# Mutations at the interface of a minibinder and a DUF1659 protein

The surface covered by the binder ran along an exposed strand, through an arginine-bearing loop and across a helix rich in small and aliphatic side chains. It belonged to a DUF1659 domain-containing protein from Synergistales, and the binder was a 73-residue miniprotein. All structures and binding outcomes here were computed, and none was measured.

Target sequence: MAVYSPLKSSVVLRLNAGTDLNGKMIVRSVTMARIRPSVDATTLKASTDAIAPLLAYPVIAVEKVGTDTLEAA

Starting binder: QSISRESFKKILEELRKESGGEFDIDIKEDEVFKPDVSAEKFYSFLRALKEISEDKELIAAAMERVKAAKKAQ

Predicted structure:
């Protein structure tokens, strides 16, 4: 039986850095590497809320990005 | 008191070097961080990152450096 096994995870914070000359939102990103693949949403939310006050722009999205490896049982 | 953006970028760079590049917070420009933050907020940032990171011991060592720097004032 094959299974997916987590290989790595990161978290991306998307920030609203204002508006360009065409009226489009400028999005800046902060990427935090080597996040625990098993981290639950509640813990991640609490941690990103504690991180947000250091940032010059408001956080508009938190994205968890993972890579799995496919393994044979 | 407060920690300049330059000082906490230096601490983050030391973390990256000590991990051999595996630990990283990818920040494209200095402008995503506020110019100054309180030492307490920066400590809280590291604690929040430790809660979600695979590199807990590395981050704990950085937290001790922040405490030592604050005491030396």
């Amino acid at each position: 039986m094959a299974v997916y096994s987590p290989l790595k995870s990161s978290v991306v914070l998307r920030l609203n850095a204002g508006t360009d000359l065409n009226g489009k939102m400028i999005v800046r990103s902060v990427t935090m590497a080597r996040i625990r693949p098993s981290v639950d949403a509640t813990t991640l939310k609490a941690s990103t809320d504690a991180i947000a006050p250091l940032l010059a722009y408001p956080v508009i999205a938190v994205e968890k990005v993972g890579t799995d490896t496919l393994e044979a049982a | 008191q407060s920690i300049s953006r330059e000082s906490f970028k230096k601490i983050l760079e030391e973390l990256r070097k000590e991990s051999g590049g595996e630990f990283d917070i990818d920040i494209k420009e200095d402008e995503v961080f506020k110019p100054d933050v309180s030492a307490e907020k920066f400590y809280s940032f590291l604690r929040a990152l430790k809660e979600i990171s695979e590199d807990k011991e590395l981050i704990a060592a950085a937290m001790e450096r922040v405490k030592a720097a604050k005491k030396a004032q």

Each variant was made from, and compared with, the best design so far, called the reference.

## F42Y

F42Y left predicted affinity essentially unchanged. In the binder's second helix, Phe42 had only grazed target Leu54, whereas the tyrosine rested against it, as did binder Lys41. Binder Ile25 meanwhile lost target Met32. The starting design remained the reference.

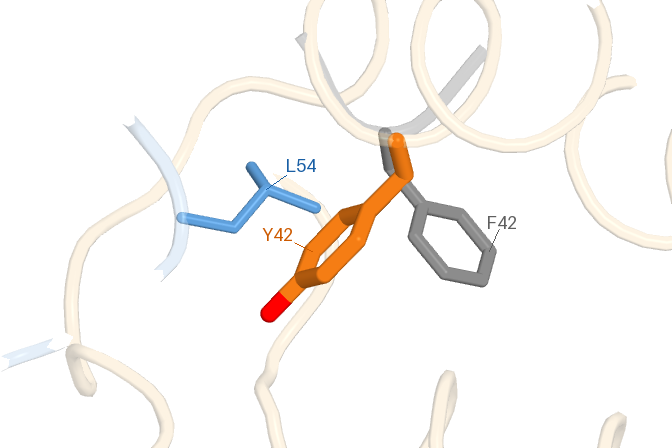
F42Y beside target Leu54, with the old side chain in gray, the new one in orange and target residues in blue. Only one of the repeated predictions is pictured each time, with dashes for its possible hydrogen bonds; the discussion ignores those that don't recur across predictions.

## E22Q/E31R/E54S/K56L

E22Q/E31R/E54S/K56L was computed to be strongly unfavorable. Binder Gln22 gained hydrogen bonds, and Leu56 removed a positive charge near target Arg36. However, Arg31 gave up the salt bridge to target Arg28, and Ser54 no longer packed against target Arg34 and Arg36. Binder Asp24 and Asp26 also lost their backbone hydrogen bonds to the target strand, which may have been costly.

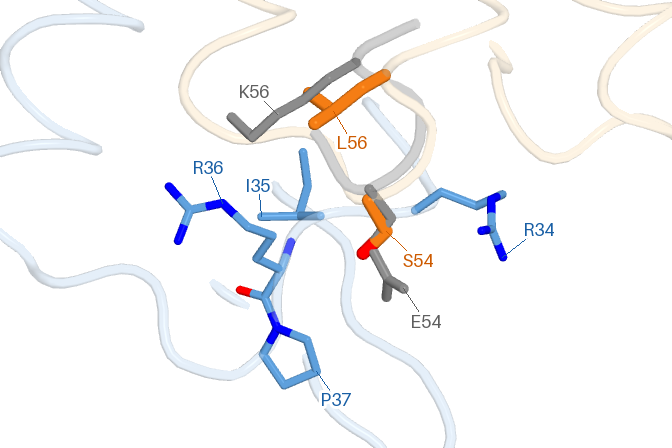
E54S and K56L with target Arg34, Ile35, Arg36 and Pro37.

## K28E/E31Q

In silico, K28E/E31Q performed about as well as the reference and was not kept. Binder loop residue Glu28 only brushed the target, while Gln31 lost the salt bridge to target Arg28. That bridge was apparently dispensable here, although new contacts from binder Lys41 and Leu49 may have compensated.

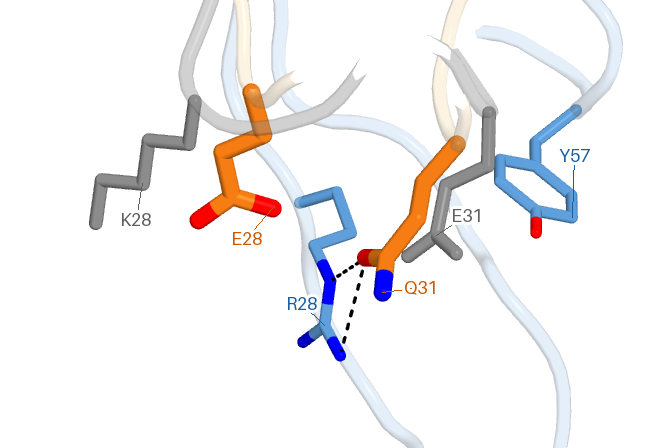
E31Q and K28E with target Arg28 and Tyr57.

## A48G

A48G made no appreciable difference to predicted binding. This second-helix position stopped packing against target Ser47 but kept its backbone hydrogen bond to it, and binder Asp30 gained a salt bridge with target Arg28. The methyl group seemed to contribute little, and the reference stood.

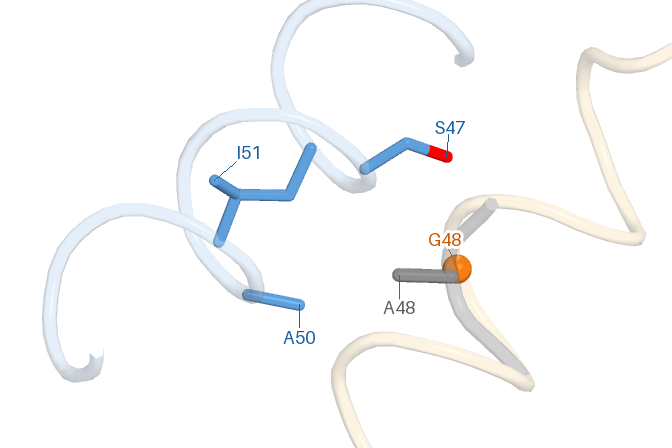
A48G with target Ser47, Ala50 and Ile51.

## V32D/F33I/S53Q/D55Y

V32D/F33I/S53Q/D55Y was expected to reduce affinity. Binder Asp32 exchanged packing against target Leu15, Arg28 and Val30 for a salt bridge to Arg28, and Ile33 largely withdrew from the leucines that Phe33 had covered. Binder Gln53 added a hydrogen bond, but Tyr55 lost the salt bridge to target Arg34. The polar gains may not have repaid the lost packing and charge pairing.

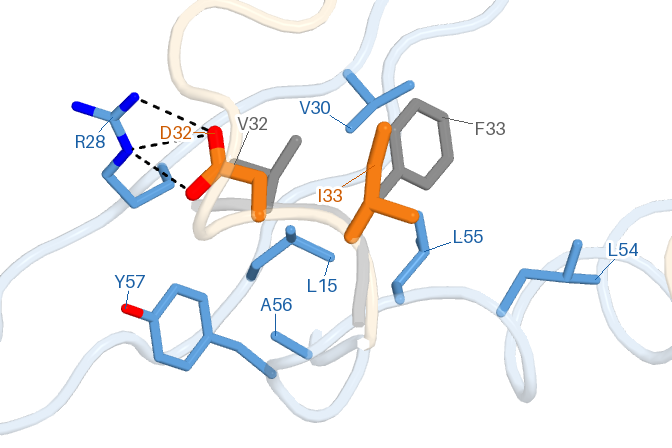
V32D and F33I with target residues including Leu15, Arg28, Val30, Leu54 and Leu55.

## E31W/F33V/I52F/D55E

By the model, E31W/F33V/I52F/D55E was far less likely to bind. Binder Trp31 lost the salt bridge to target Arg28, and Val33 hardly reached target Leu54. At the end of the second helix, Phe52 picked up target Met32 and Ile51 but lost Thr43, while binder Glu55 preserved the bridge to target Arg34. A loosened loop was a plausible cause, though no mutation was isolated.

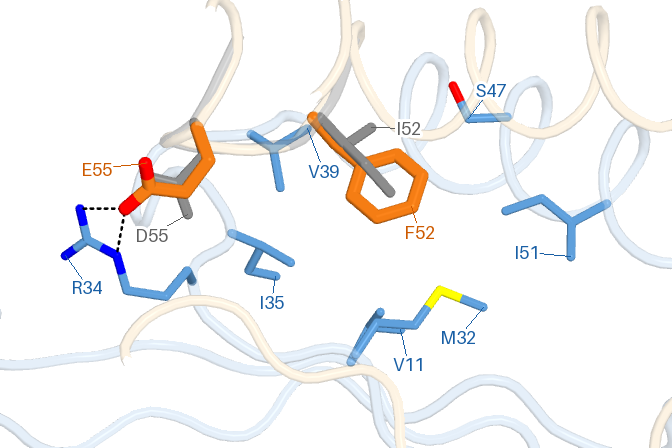
I52F and D55E with target residues including Met32, Arg34, Ile35, Val39 and Ile51.

## D24T/K28E/F33K/E51T

D24T/K28E/F33K/E51T outperformed the starting design in silico and became the reference. Binder Thr24 and Thr51 retained their predecessors' backbone hydrogen bonds, and Glu28 stayed peripheral. Lys33 hydrogen-bonded to the backbone of target Pro53 and Leu54 while lying against Leu55, a role suited to its long chain and polar tip.

The surrounding loop also shifted. Binder Val32 lost its hold on target Leu15, Arg28 and Ala56, Glu31 took over those contacts, and Asp30 paired with target Arg28. The gain could not be assigned to one mutation.

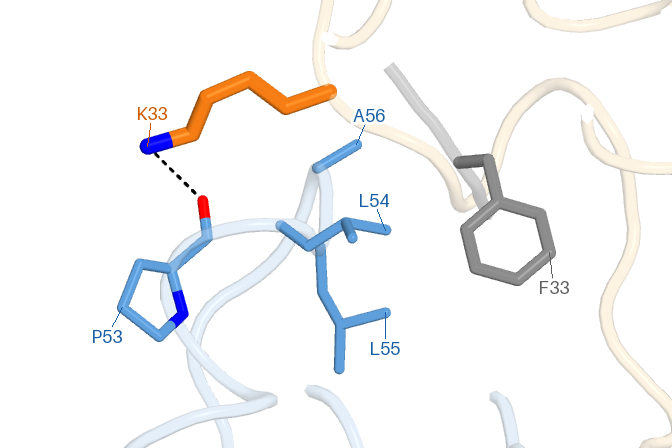
F33K with target Pro53, Leu54, Leu55 and Ala56, the old binder laid onto the new pose.

## E28K/F45H

E28K/F45H was expected to reduce affinity sharply. Binder position 28 barely reached the target with either charge, and His45 still lay against target Ile51 and Leu54, so the contacts explained little. A polar imidazole probably suited that hydrophobic patch less well than a phenyl ring, although the charge reversal near target Arg28 may have contributed.

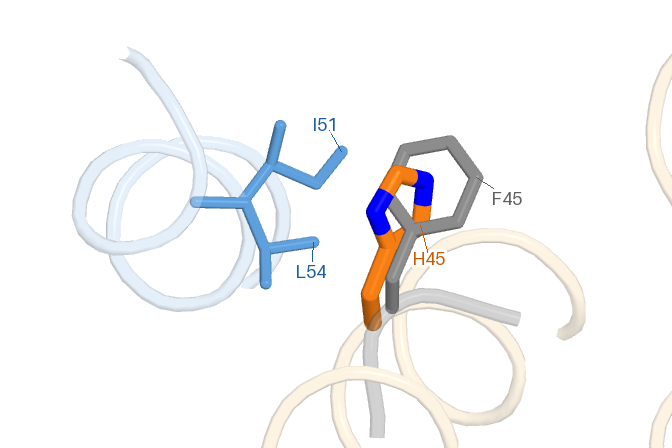
F45H with target Ile51 and Leu54.

## D26S/D30N

D26S/D30N underperformed the reference in silico. Binder Ser26 kept the backbone pairing with target Thr31, but Asn30 could not sustain the salt bridge to target Arg28, and binder Ala48 lost target Ile51. Removing two negative charges from a loop facing an arginine was a plausible reason.

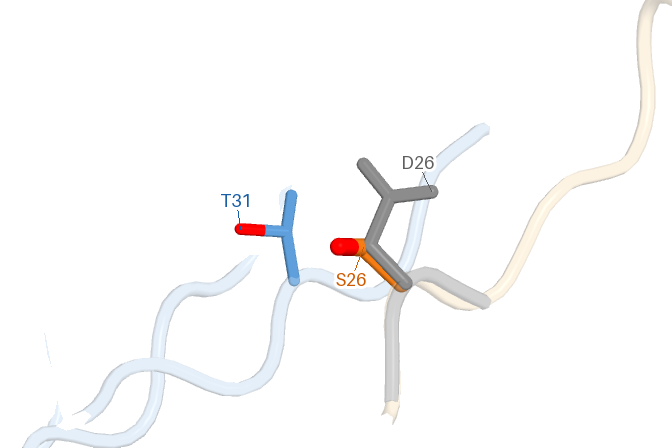
D26S with target Thr31.

## E31K/K41Q

E31K/K41Q was computed to be unfavorable. Binder Lys31 kept the backbone bond to target Ala56 and gained one to the backbone of Ser29, but lost the Arg28 salt bridge and the packing against Leu15 and Tyr57. Binder Gln41 remained marginal. A positive charge beside target Arg28 seemed the likelier liability, consistent with the earlier variant containing E31R.

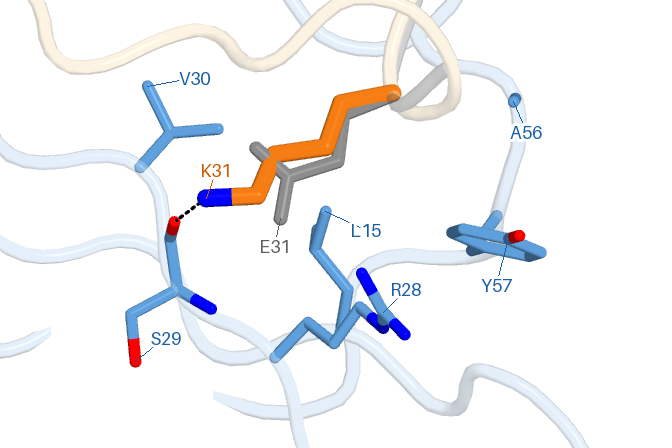
E31K with target Leu15, Arg28, Ser29, Val30, Ala56 and Tyr57.

## E22S/F42M/A48N/E54D

The model rated E22S/F42M/A48N/E54D less likely to bind. Binder positions 22 and 42 had little or no target contact before or after. Asn48 moved from target Ser47 and Ile51 to Ala50, losing its hydrogen bond, and the shorter Asp54 no longer reached target Pro37. Either loss could have mattered.

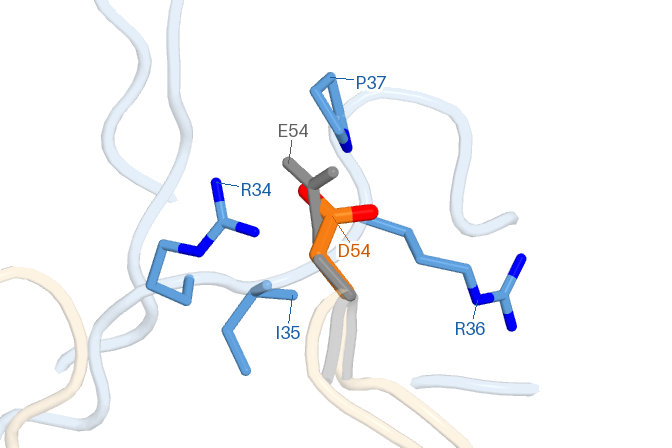
E54D with target Arg34, Ile35, Arg36 and Pro37.

## V32I/K41Q

V32I/K41Q was expected to enhance affinity and was carried forward as the reference. Binder Ile32, like the valine, only skimmed target Leu54 and Ala56, but Gln41 now packed against Leu54. Binder Lys33 gained target Ala56 and Ile52 gained target Thr43, while Glu31 lost target Tyr57. Because K41Q had also appeared in an unfavorable variant, the benefit may have depended on Ile32 or on retaining Glu31.

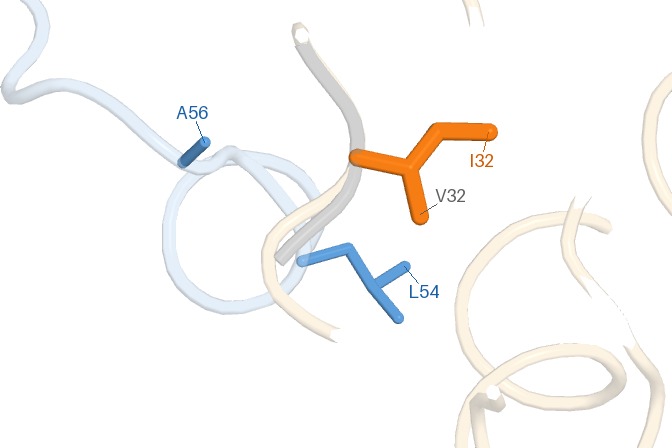
V32I with target Leu54 and Ala56.

## E54K

E54K was computed to be roughly neutral and was not adopted. Binder Lys54 brought a like charge near target Arg34, yet kept the backbone hydrogen bond to it and the packing against Arg34, Arg36 and Pro37, adding Ile35. Backbone pairing and side-chain length thus appeared to matter more than charge at this loop position.

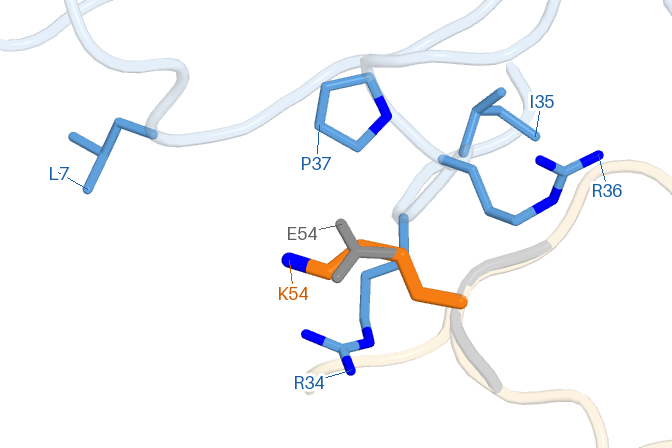
E54K with target Leu7, Arg34, Ile35, Arg36 and Pro37.

## E22D/E31W/K33M/S53Y

E22D/E31W/K33M/S53Y underperformed in silico. Binder Asp22 formed a salt bridge with target Arg34, and Tyr53 packed along target Ala33 to Ile35. However, binder Trp31 and Met33 lost their backbone bonds to target Ala56 and Leu54, respectively, and neither position 30 nor 31 still formed a salt bridge with target Arg28. Those lost anchors may have outweighed the additions.

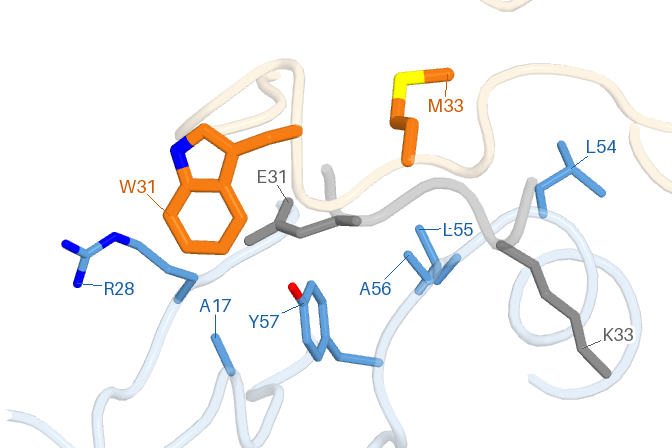
E31W and K33M with target residues including Ala17, Arg28, Leu54 and Ala56, the old binder laid onto the new pose.

## I25V

I25V was computed to be favorable and became the reference. Binder Val25 packed against target Met32 as isoleucine had, while binder Leu49 gained Met32 and Phe8 gained target Leu54. Removing one methyl group may have let the binder settle more closely while preserving a branched side chain suited to strand pairing.

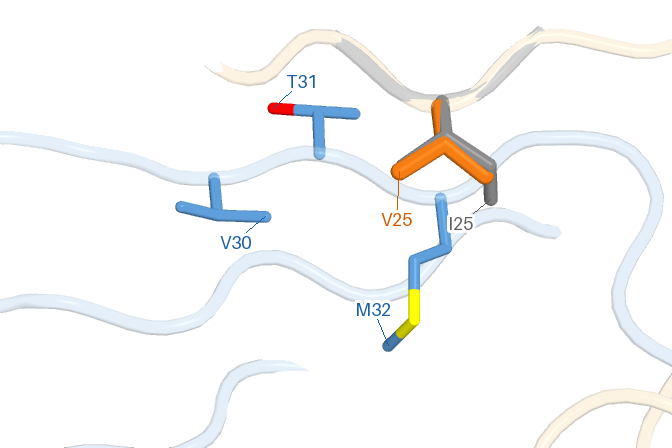
I25V with target Val30, Thr31 and Met32.

## I27V/E31V/I32V/K33F

By the model, I27V/E31V/I32V/K33F was about as likely to bind as the reference, which was retained. Binder Val27 still contacted target Val30, and Phe33 kept target Leu55 but lost the bond to Leu54. Binder Val31 surrendered the glutamate's contacts, and Asp30 lost its salt bridge. Val32, however, took over the backbone bond to target Ala56 and packed against Arg28 and Tyr57, suggesting that this loop had more than one workable arrangement.

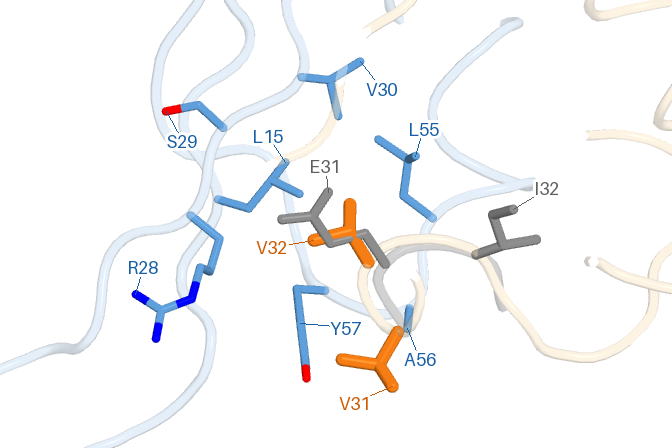
E31V and I32V with target residues including Leu15, Arg28, Ala56 and Tyr57.

## D24T/I25V/K28E/V32I/F33K/K41Q/E51T

The best design overall combined these mutations. It far outperformed the starting design in silico, and its interface was predicted with confidence.

Final binder: QSISRESFKKILEELRKESGGEFTVDIEEDEIKKPDVSAEQFYSFLRALKTISEDKELIAAAMERVKAAKKAQ

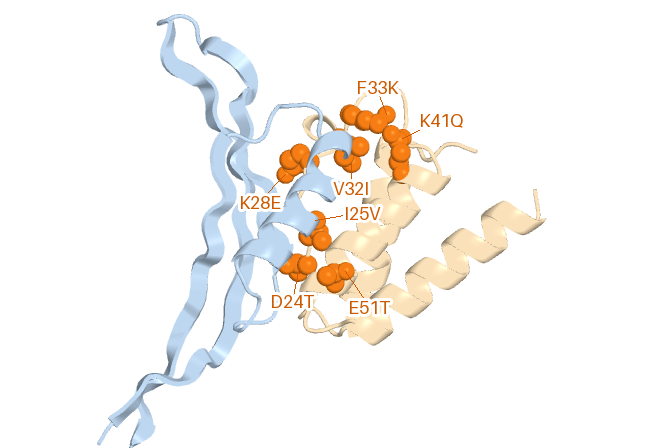
The final complex, with the target in pale blue, the binder in pale orange and side chains that differ from the start as orange spheres.

## What the predictions favored on this target

The predictions favored backbone pairing supported by hydrophobic packing. Binder positions 24 and 26 paired with target Ala33 and Thr31, and tolerated threonine at 24, while positions 52 and 54 paired with target Arg36 and Arg34. Valine was preferred over isoleucine at 25, against target Met32, and either served at 27. Binder Phe45 covered target Ile51 and Leu54, and Ile52 sat among target Ile35, Val39 and Leu44. Position 48 accepted alanine or glycine, and position 54 accepted a long side chain of either charge.

Acidic residues at binder positions 22 and 55 complemented target Arg34, as those at 30 and 31 did Arg28, though the Arg28 bridges were dispensable in some loop arrangements. Lysine or phenylalanine served at 33.

The changes to avoid were a polar ring at 45, a basic residue or tryptophan at 31, aspartate at 32, short branched residues at 33, and loss of the backbone pairing. These cautions all came from combined mutations and remained inferences about predicted binding.